Side-chain chemistry at a nanobody interface with a bacterial GIY-YIG nuclease family protein

A surface that mixes aliphatic, aromatic and charged side chains poses a problem of compensation: a binder gains by shielding nonpolar groups from water, but pays for each polar group it buries without a partner. The site considered here, formed by helices, strands and loops of a bacterial GIY-YIG nuclease family protein, is such a surface.

Target sequence: MKRAWVYILKCSDGTYYTGSTTNIDLRIKEHQLGEGAEWTKKRLPIEVLFTQEMPDEDSAYLAEQKVKKWSGAKKEVLIASDWDLLQYLAKKLAFRMKK

Starting nanobody (VHH): QVQLVESGGGLVQAGGSLRLSCAASGSISDINTMGWYRQAPGKQRELVAAINVLGVTKYADSVKGRFTISRDNAKNTVYLQMNSLKPGDTAVYYCNLLSYTVRGRDEYWGQGTQVTVSS

All structures and outcomes below come from computational prediction and assessment of the interface, not from measurement. Numbering is sequential along each chain and follows no antibody scheme. Each candidate carries substitutions in the template, the best binder so far, and these are carried forward only if it becomes the new template.

1. L54->N alters a CDR2 leucine that rests against target F50, A63, V67 and L78. Predicted affinity falls sharply. No reliable binding arrangement emerges, probably because an amide is costly to bury among these nonpolar side chains.

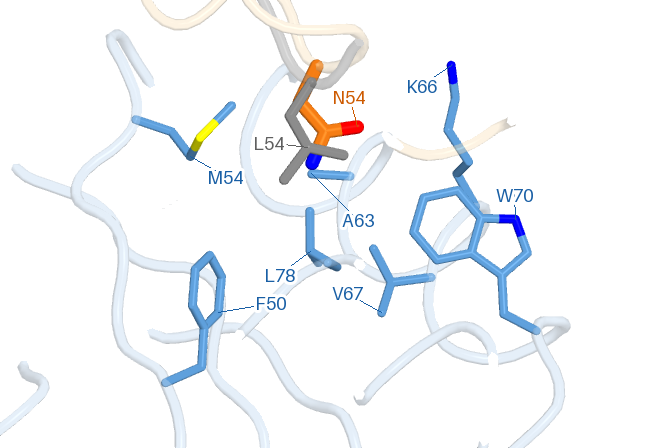
L54->N is overlaid on the template's pose, with the old side chain gray, the new one orange, and target residues including F50, V67 and L78 blue. Each close-up shows one of several predicted models, with close polar atoms joined by dashes; the description keeps to bonds found in a majority of the models.

2. D30->S + I31->N + V53->I + Y100->R spans all three CDRs. Binder D30 forms a salt bridge with target K74, and I31 lies against target W70, K74, V77 and L78. Binder V53 makes a backbone hydrogen bond to target K66, while Y100 contacts target S81 and hydrogen-bonds to D84. The candidate comes out far behind in the prediction. It cannot be placed with confidence, and lost charge pairing and lost packing may both contribute.

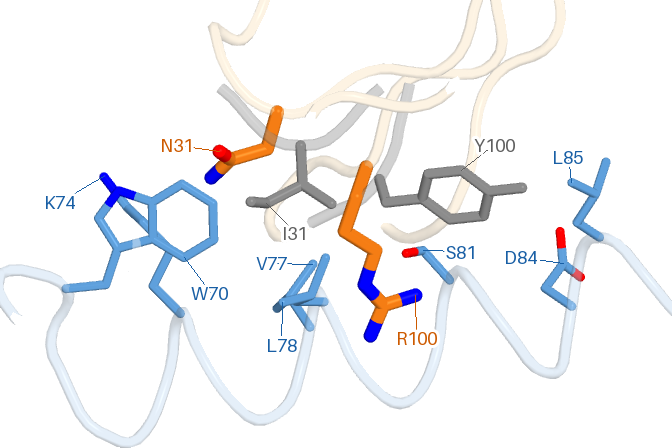
I31->N and Y100->R are overlaid on the template's pose near target W70, V77 and D84.

3. R105->L replaces a CDR3 arginine that pairs with target D84 and lies against Y88. This is predicted to weaken binding greatly. The complex becomes uncertain, suggesting that the target carboxylate needs a well-placed polar partner, which leucine cannot supply.

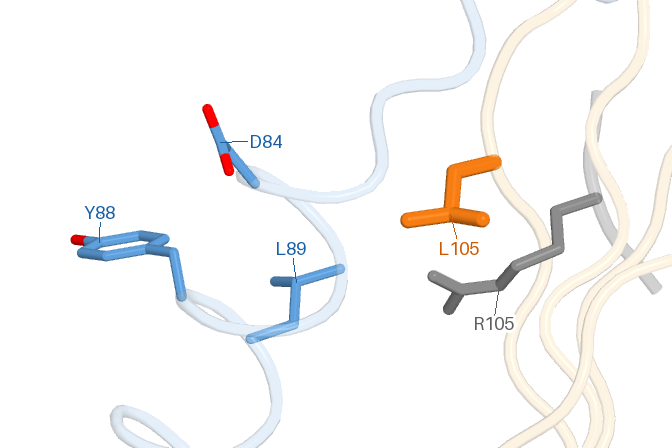
R105->L appears beside target D84, Y88 and L89.

4. V56->F + Y100->N + T101->I + R105->Y changes the binder's partners for target D84, along with V56, which touches target Q52 and M54, and T101, which grazes target V77. The result is far inferior by the score. No dependable pose is found; crowding by phenylalanine and loss of the salt bridge are possible but inseparable causes.

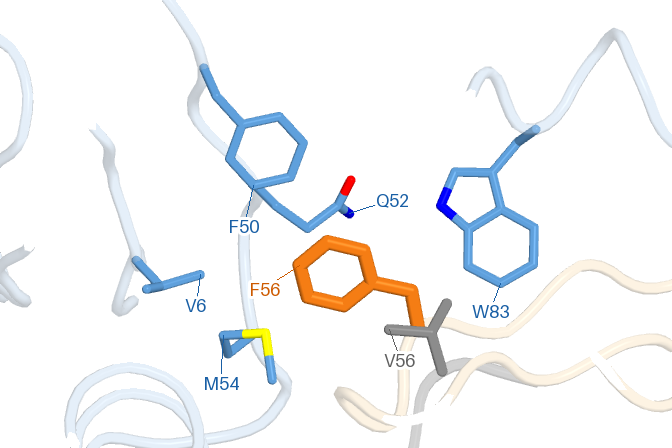
V56->F is shown with target F50, Q52 and M54.

5. D30->N + I31->N + Y100->L + E107->Q alters the CDR1 contacts around target K74, the tyrosine beside target S81 and D84, and a glutamate hydrogen-bonded to target Y88. A large predicted loss follows. The binder has no well-defined placement, perhaps because acidic groups and nonpolar packing are removed together.

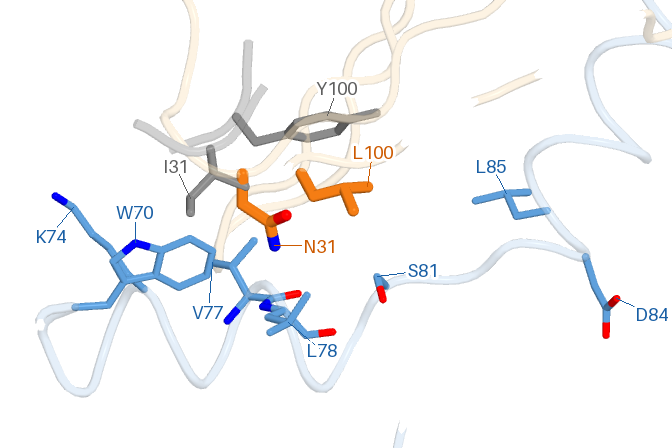
I31->N and Y100->L are drawn with target W70, L78 and D84.

6. A50->E + R105->H changes a CDR2 alanine with no persistent target contact and the arginine paired with target D84. Predicted affinity rises, and this candidate becomes the template. Binder H105 hydrogen-bonds to D84, plausibly supplying the polar partner that leucine lacks, while E50 finds no regular partner. Binder D30, L54 and V102 gain packing against target K74, W70 and E76, respectively, whereas framework contacts with target Y88 and L89 and the hydrogen bond to K66 disappear. Neither substitution can be credited alone.

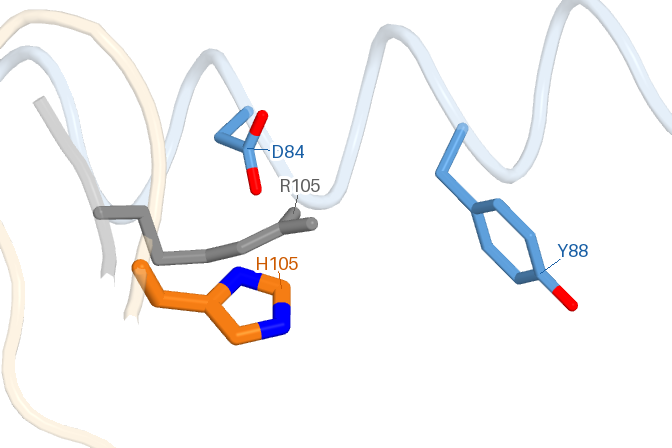
R105->H appears with target D84 and Y88.

7. I31->N + V56->A replaces the isoleucine lying on target W70, K74, V77 and L78 and shortens the valine beside target Q52 and M54. The pair comes out behind in the prediction. Binder A56 keeps the valine's partners. N31 hydrogen-bonds to target S81 and the V77 backbone but leaves W70 and K74, so the new bonds may not repay the lost packing.

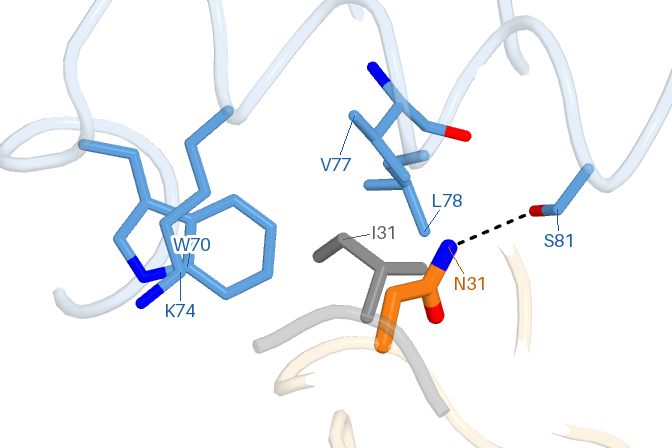
I31->N is shown among target W70, V77, L78 and S81.

8. V56->A alone trims the CDR2 side chain touching target Q52 and M54. It is predicted to strengthen binding and enters the template. Alanine retains those contacts, and binder L54 gains packing against target M54, A63 and V67, perhaps because a smaller neighbor lets the loop settle. The comparison implicates I31->N in the preceding loss.

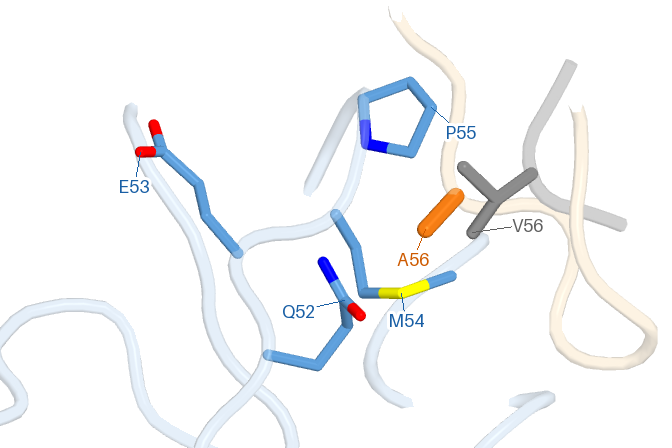
V56->A is drawn beside target Q52, M54 and P55.

9. L54->W + Y100->Q enlarges the leucine enclosed by target F50, M54, A63, V67, W70 and L78, and replaces the tyrosine now resting on target S81. Predicted affinity falls steeply. No credible complex forms in the model. Tryptophan may overfill the pocket, although the glutamine could also be responsible.

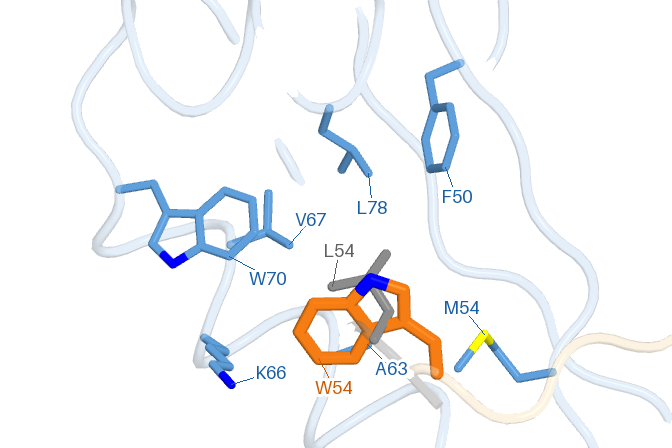
L54->W appears among target F50, V67, W70 and L78.

10. T101->N exchanges a CDR3 threonine that only brushes target V77 and A80. Predicted affinity is essentially unchanged, and the template stands. Asparagine is equally peripheral, which may explain the tolerance, although binder V102 loses contact with target E76.

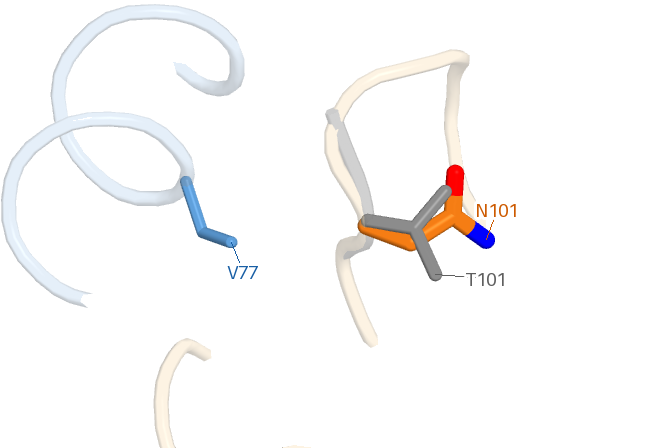
T101->N is shown near target V77.

11. N52->L + Y100->I replaces a CDR2 asparagine hydrogen-bonded to target Q52 and the tyrosine on target S81. By the score, this candidate is markedly inferior. Its placement is unresolved; leucine cannot keep the hydrogen bond, and branched isoleucine may substitute poorly for a flat ring.

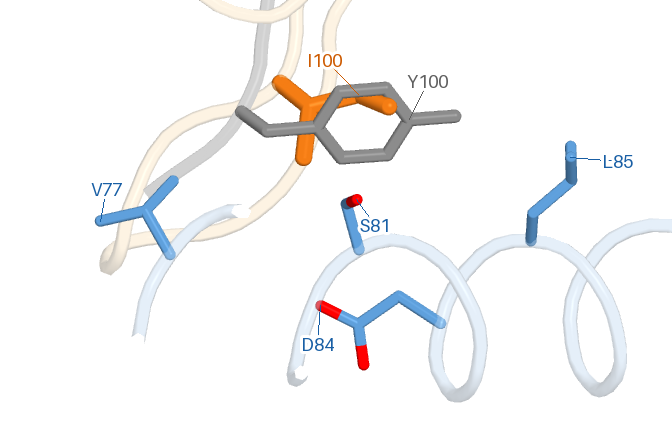
Y100->I is drawn with target S81, D84 and L85.

12. D30->W + T101->F + V102->M + H105->Y enlarges the aspartate paired with target K74, the peripheral threonine, the valine on target E76 and V77, and the histidine bonded to target D84. The predicted loss is large. In a shifted pose, binder W30 touches K74 without a salt bridge, F101 remains marginal, M102 keeps the valine's partners, and Y105 merely skims target K99. The added bulk apparently fails to compensate for the lost polar contacts.

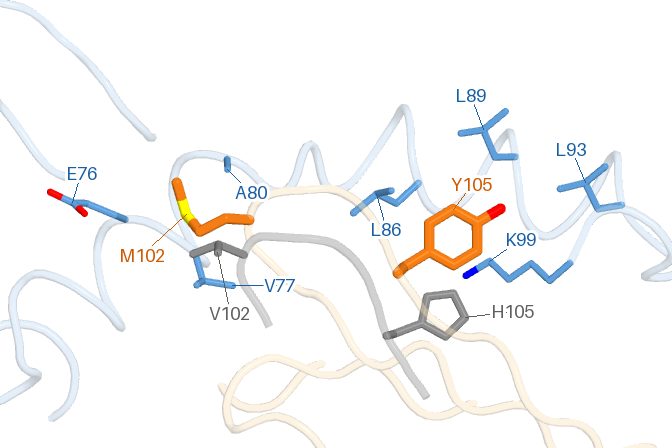
V102->M and H105->Y appear with target E76, V77 and K99.

13. I31->R + Y100->P alters the binder's contacts with target W70, K74, V77 and L78, and with target S81. The candidate falls far behind in the prediction. No trustworthy pose remains. Arginine would bring positive charge near target K74, and proline could distort CDR3.

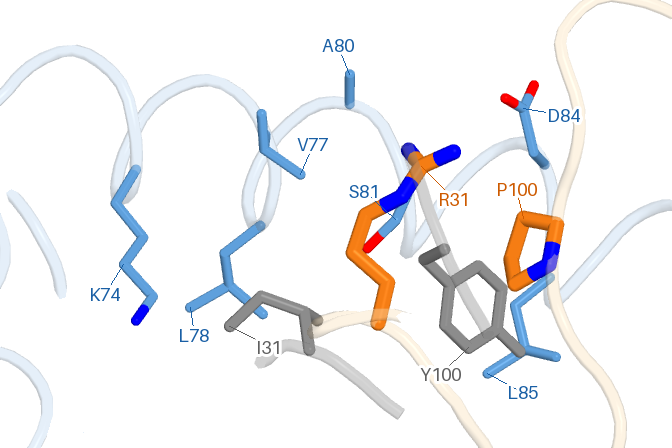
I31->R and Y100->P are shown with target K74, L78 and S81.

14. G55->N adds a side chain where CDR2 lightly touches target M54 and P55. The prediction is about level, so the template is retained. The asparagine stays at the margin, where there appears to be room, though binder L54 loses its packing against target M54.

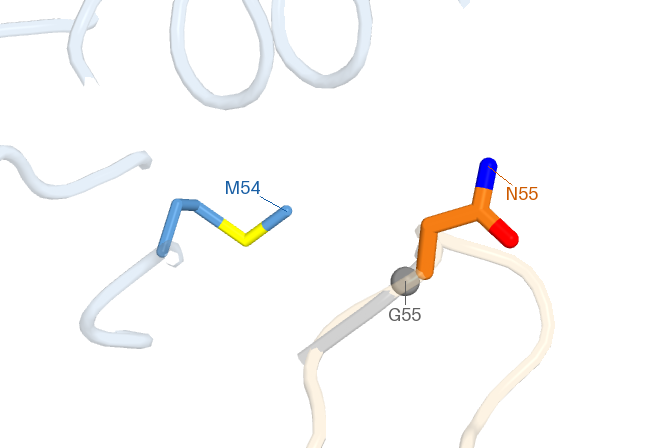
G55->N is drawn beside target M54.

15. L98->F + Y100->S enlarges a CDR3 leucine that currently lacks a stable target contact and removes the ring on target S81. Together they are predicted to weaken binding substantially. The binder moves, with F98 reaching target L86 and S100 only grazing target V77, S81 and L86. Serine may be too small to support the original arrangement.

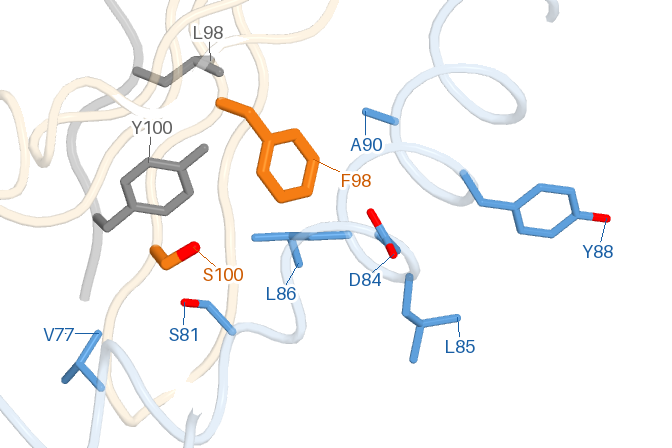
L98->F and Y100->S appear with target S81, L86 and Y88.

16. I31->V + T57->S shortens the isoleucine on target W70, K74, V77 and L78 and a threonine scarcely touching target P55. There is no clear predicted gain or loss, and neither is kept. Binder V31 retains all those partners but K74, S57 has no lasting contact, and binder L98 meets target Y88. Nonpolar character seems to matter more than exact size at position 31.

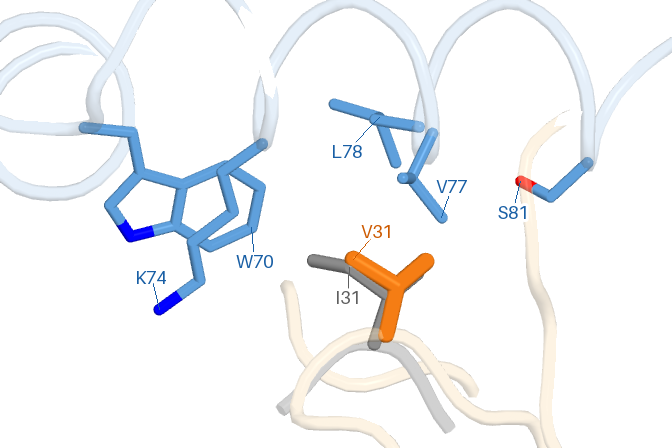
I31->V is shown among target W70, V77 and L78.

17. S29->L + Y100->I changes a CDR1 serine at the edge of target V77 and the tyrosine on target S81. Predicted affinity falls considerably. Binder L29 finds no consistent partner and I100 still touches S81, but the pose shifts and binder L54 leaves target M54. The local contacts do not readily explain so large a loss.

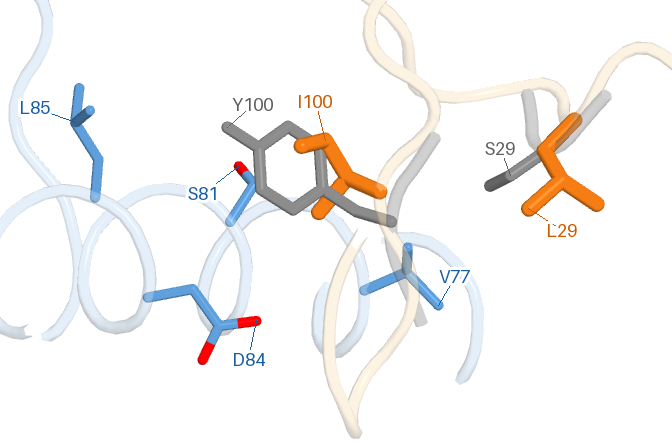
S29->L and Y100->I are drawn with target V77, S81 and D84.

18. T33->E + E50->S + Y100->F + R103->K removes the hydroxyl from the ring on target S81 and changes three residues with no persistent target contact. The candidate is superior by the score and becomes the template. Binder F100 lies against target S81 and D84, and E33 against target L85, while S50 and K103 remain unengaged. Binder K58 and L98 gain contacts with target L89 and Y88, respectively, and H105 adds a backbone hydrogen bond to target D84. Keeping the ring plausibly helps seat CDR3, but no substitution is isolated.

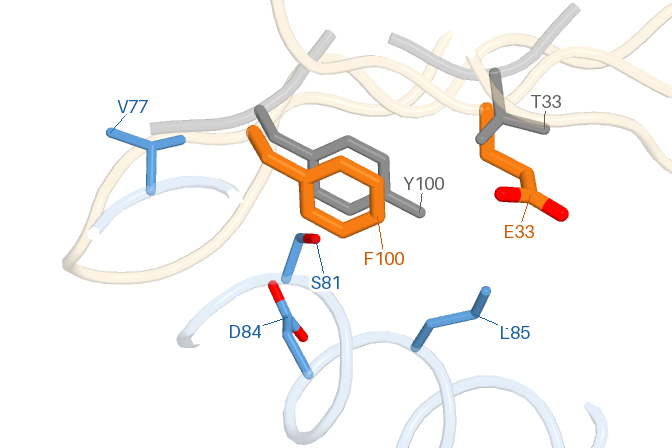
T33->E and Y100->F appear with target S81, D84 and L85.

Candidate 18 is the best design overall, with a confidently modelled interface and a large predicted gain over the start. Its net substitutions are T33->E + A50->S + V56->A + Y100->F + R103->K + R105->H.

Final sequence: QVQLVESGGGLVQAGGSLRLSCAASGSISDINEMGWYRQAPGKQRELVASINVLGATKYADSVKGRFTISRDNAKNTVYLQMNSLKPGDTAVYYCNLLSFTVKGHDEYWGQGTQVTVSS

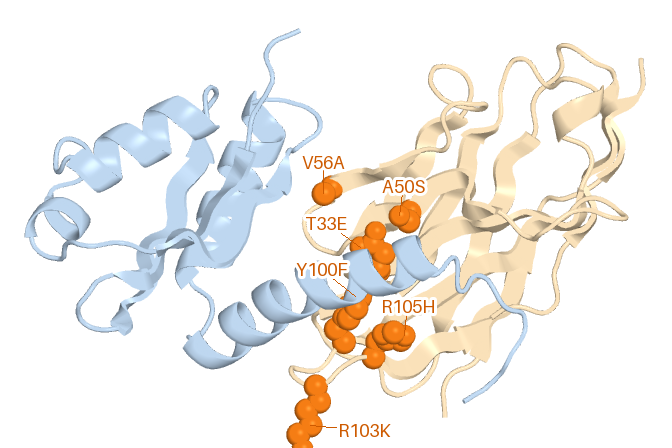
The final complex shows the target in pale blue and the binder in pale orange, with side chains that differ from the start as orange spheres.

The predictions favor a binder anchored by medium-sized aliphatic side chains: leucine at position 54 in the pocket around target F50, V67 and W70, and isoleucine or valine at 31 against target W70, V77 and L78. Alanine is preferred to valine at 56. In CDR3, they favor an aromatic ring at 100 beside target S81 and a suitably placed hydrogen-bond donor, histidine or arginine, at 105 for target D84. The best design also keeps binder D30 paired with target K74 and E107 bonded to target Y88, though neither is tested alone. Binder positions 55 and 101 are peripheral and tolerate asparagine.

The predictions disfavor asparagine at either aliphatic anchor and leucine at 105. Tryptophan at 54, arginine at 31, tyrosine at 105 and every nonaromatic residue tried at 100 also accompany large predicted losses, but always alongside other substitutions, so the case for avoiding them is less direct.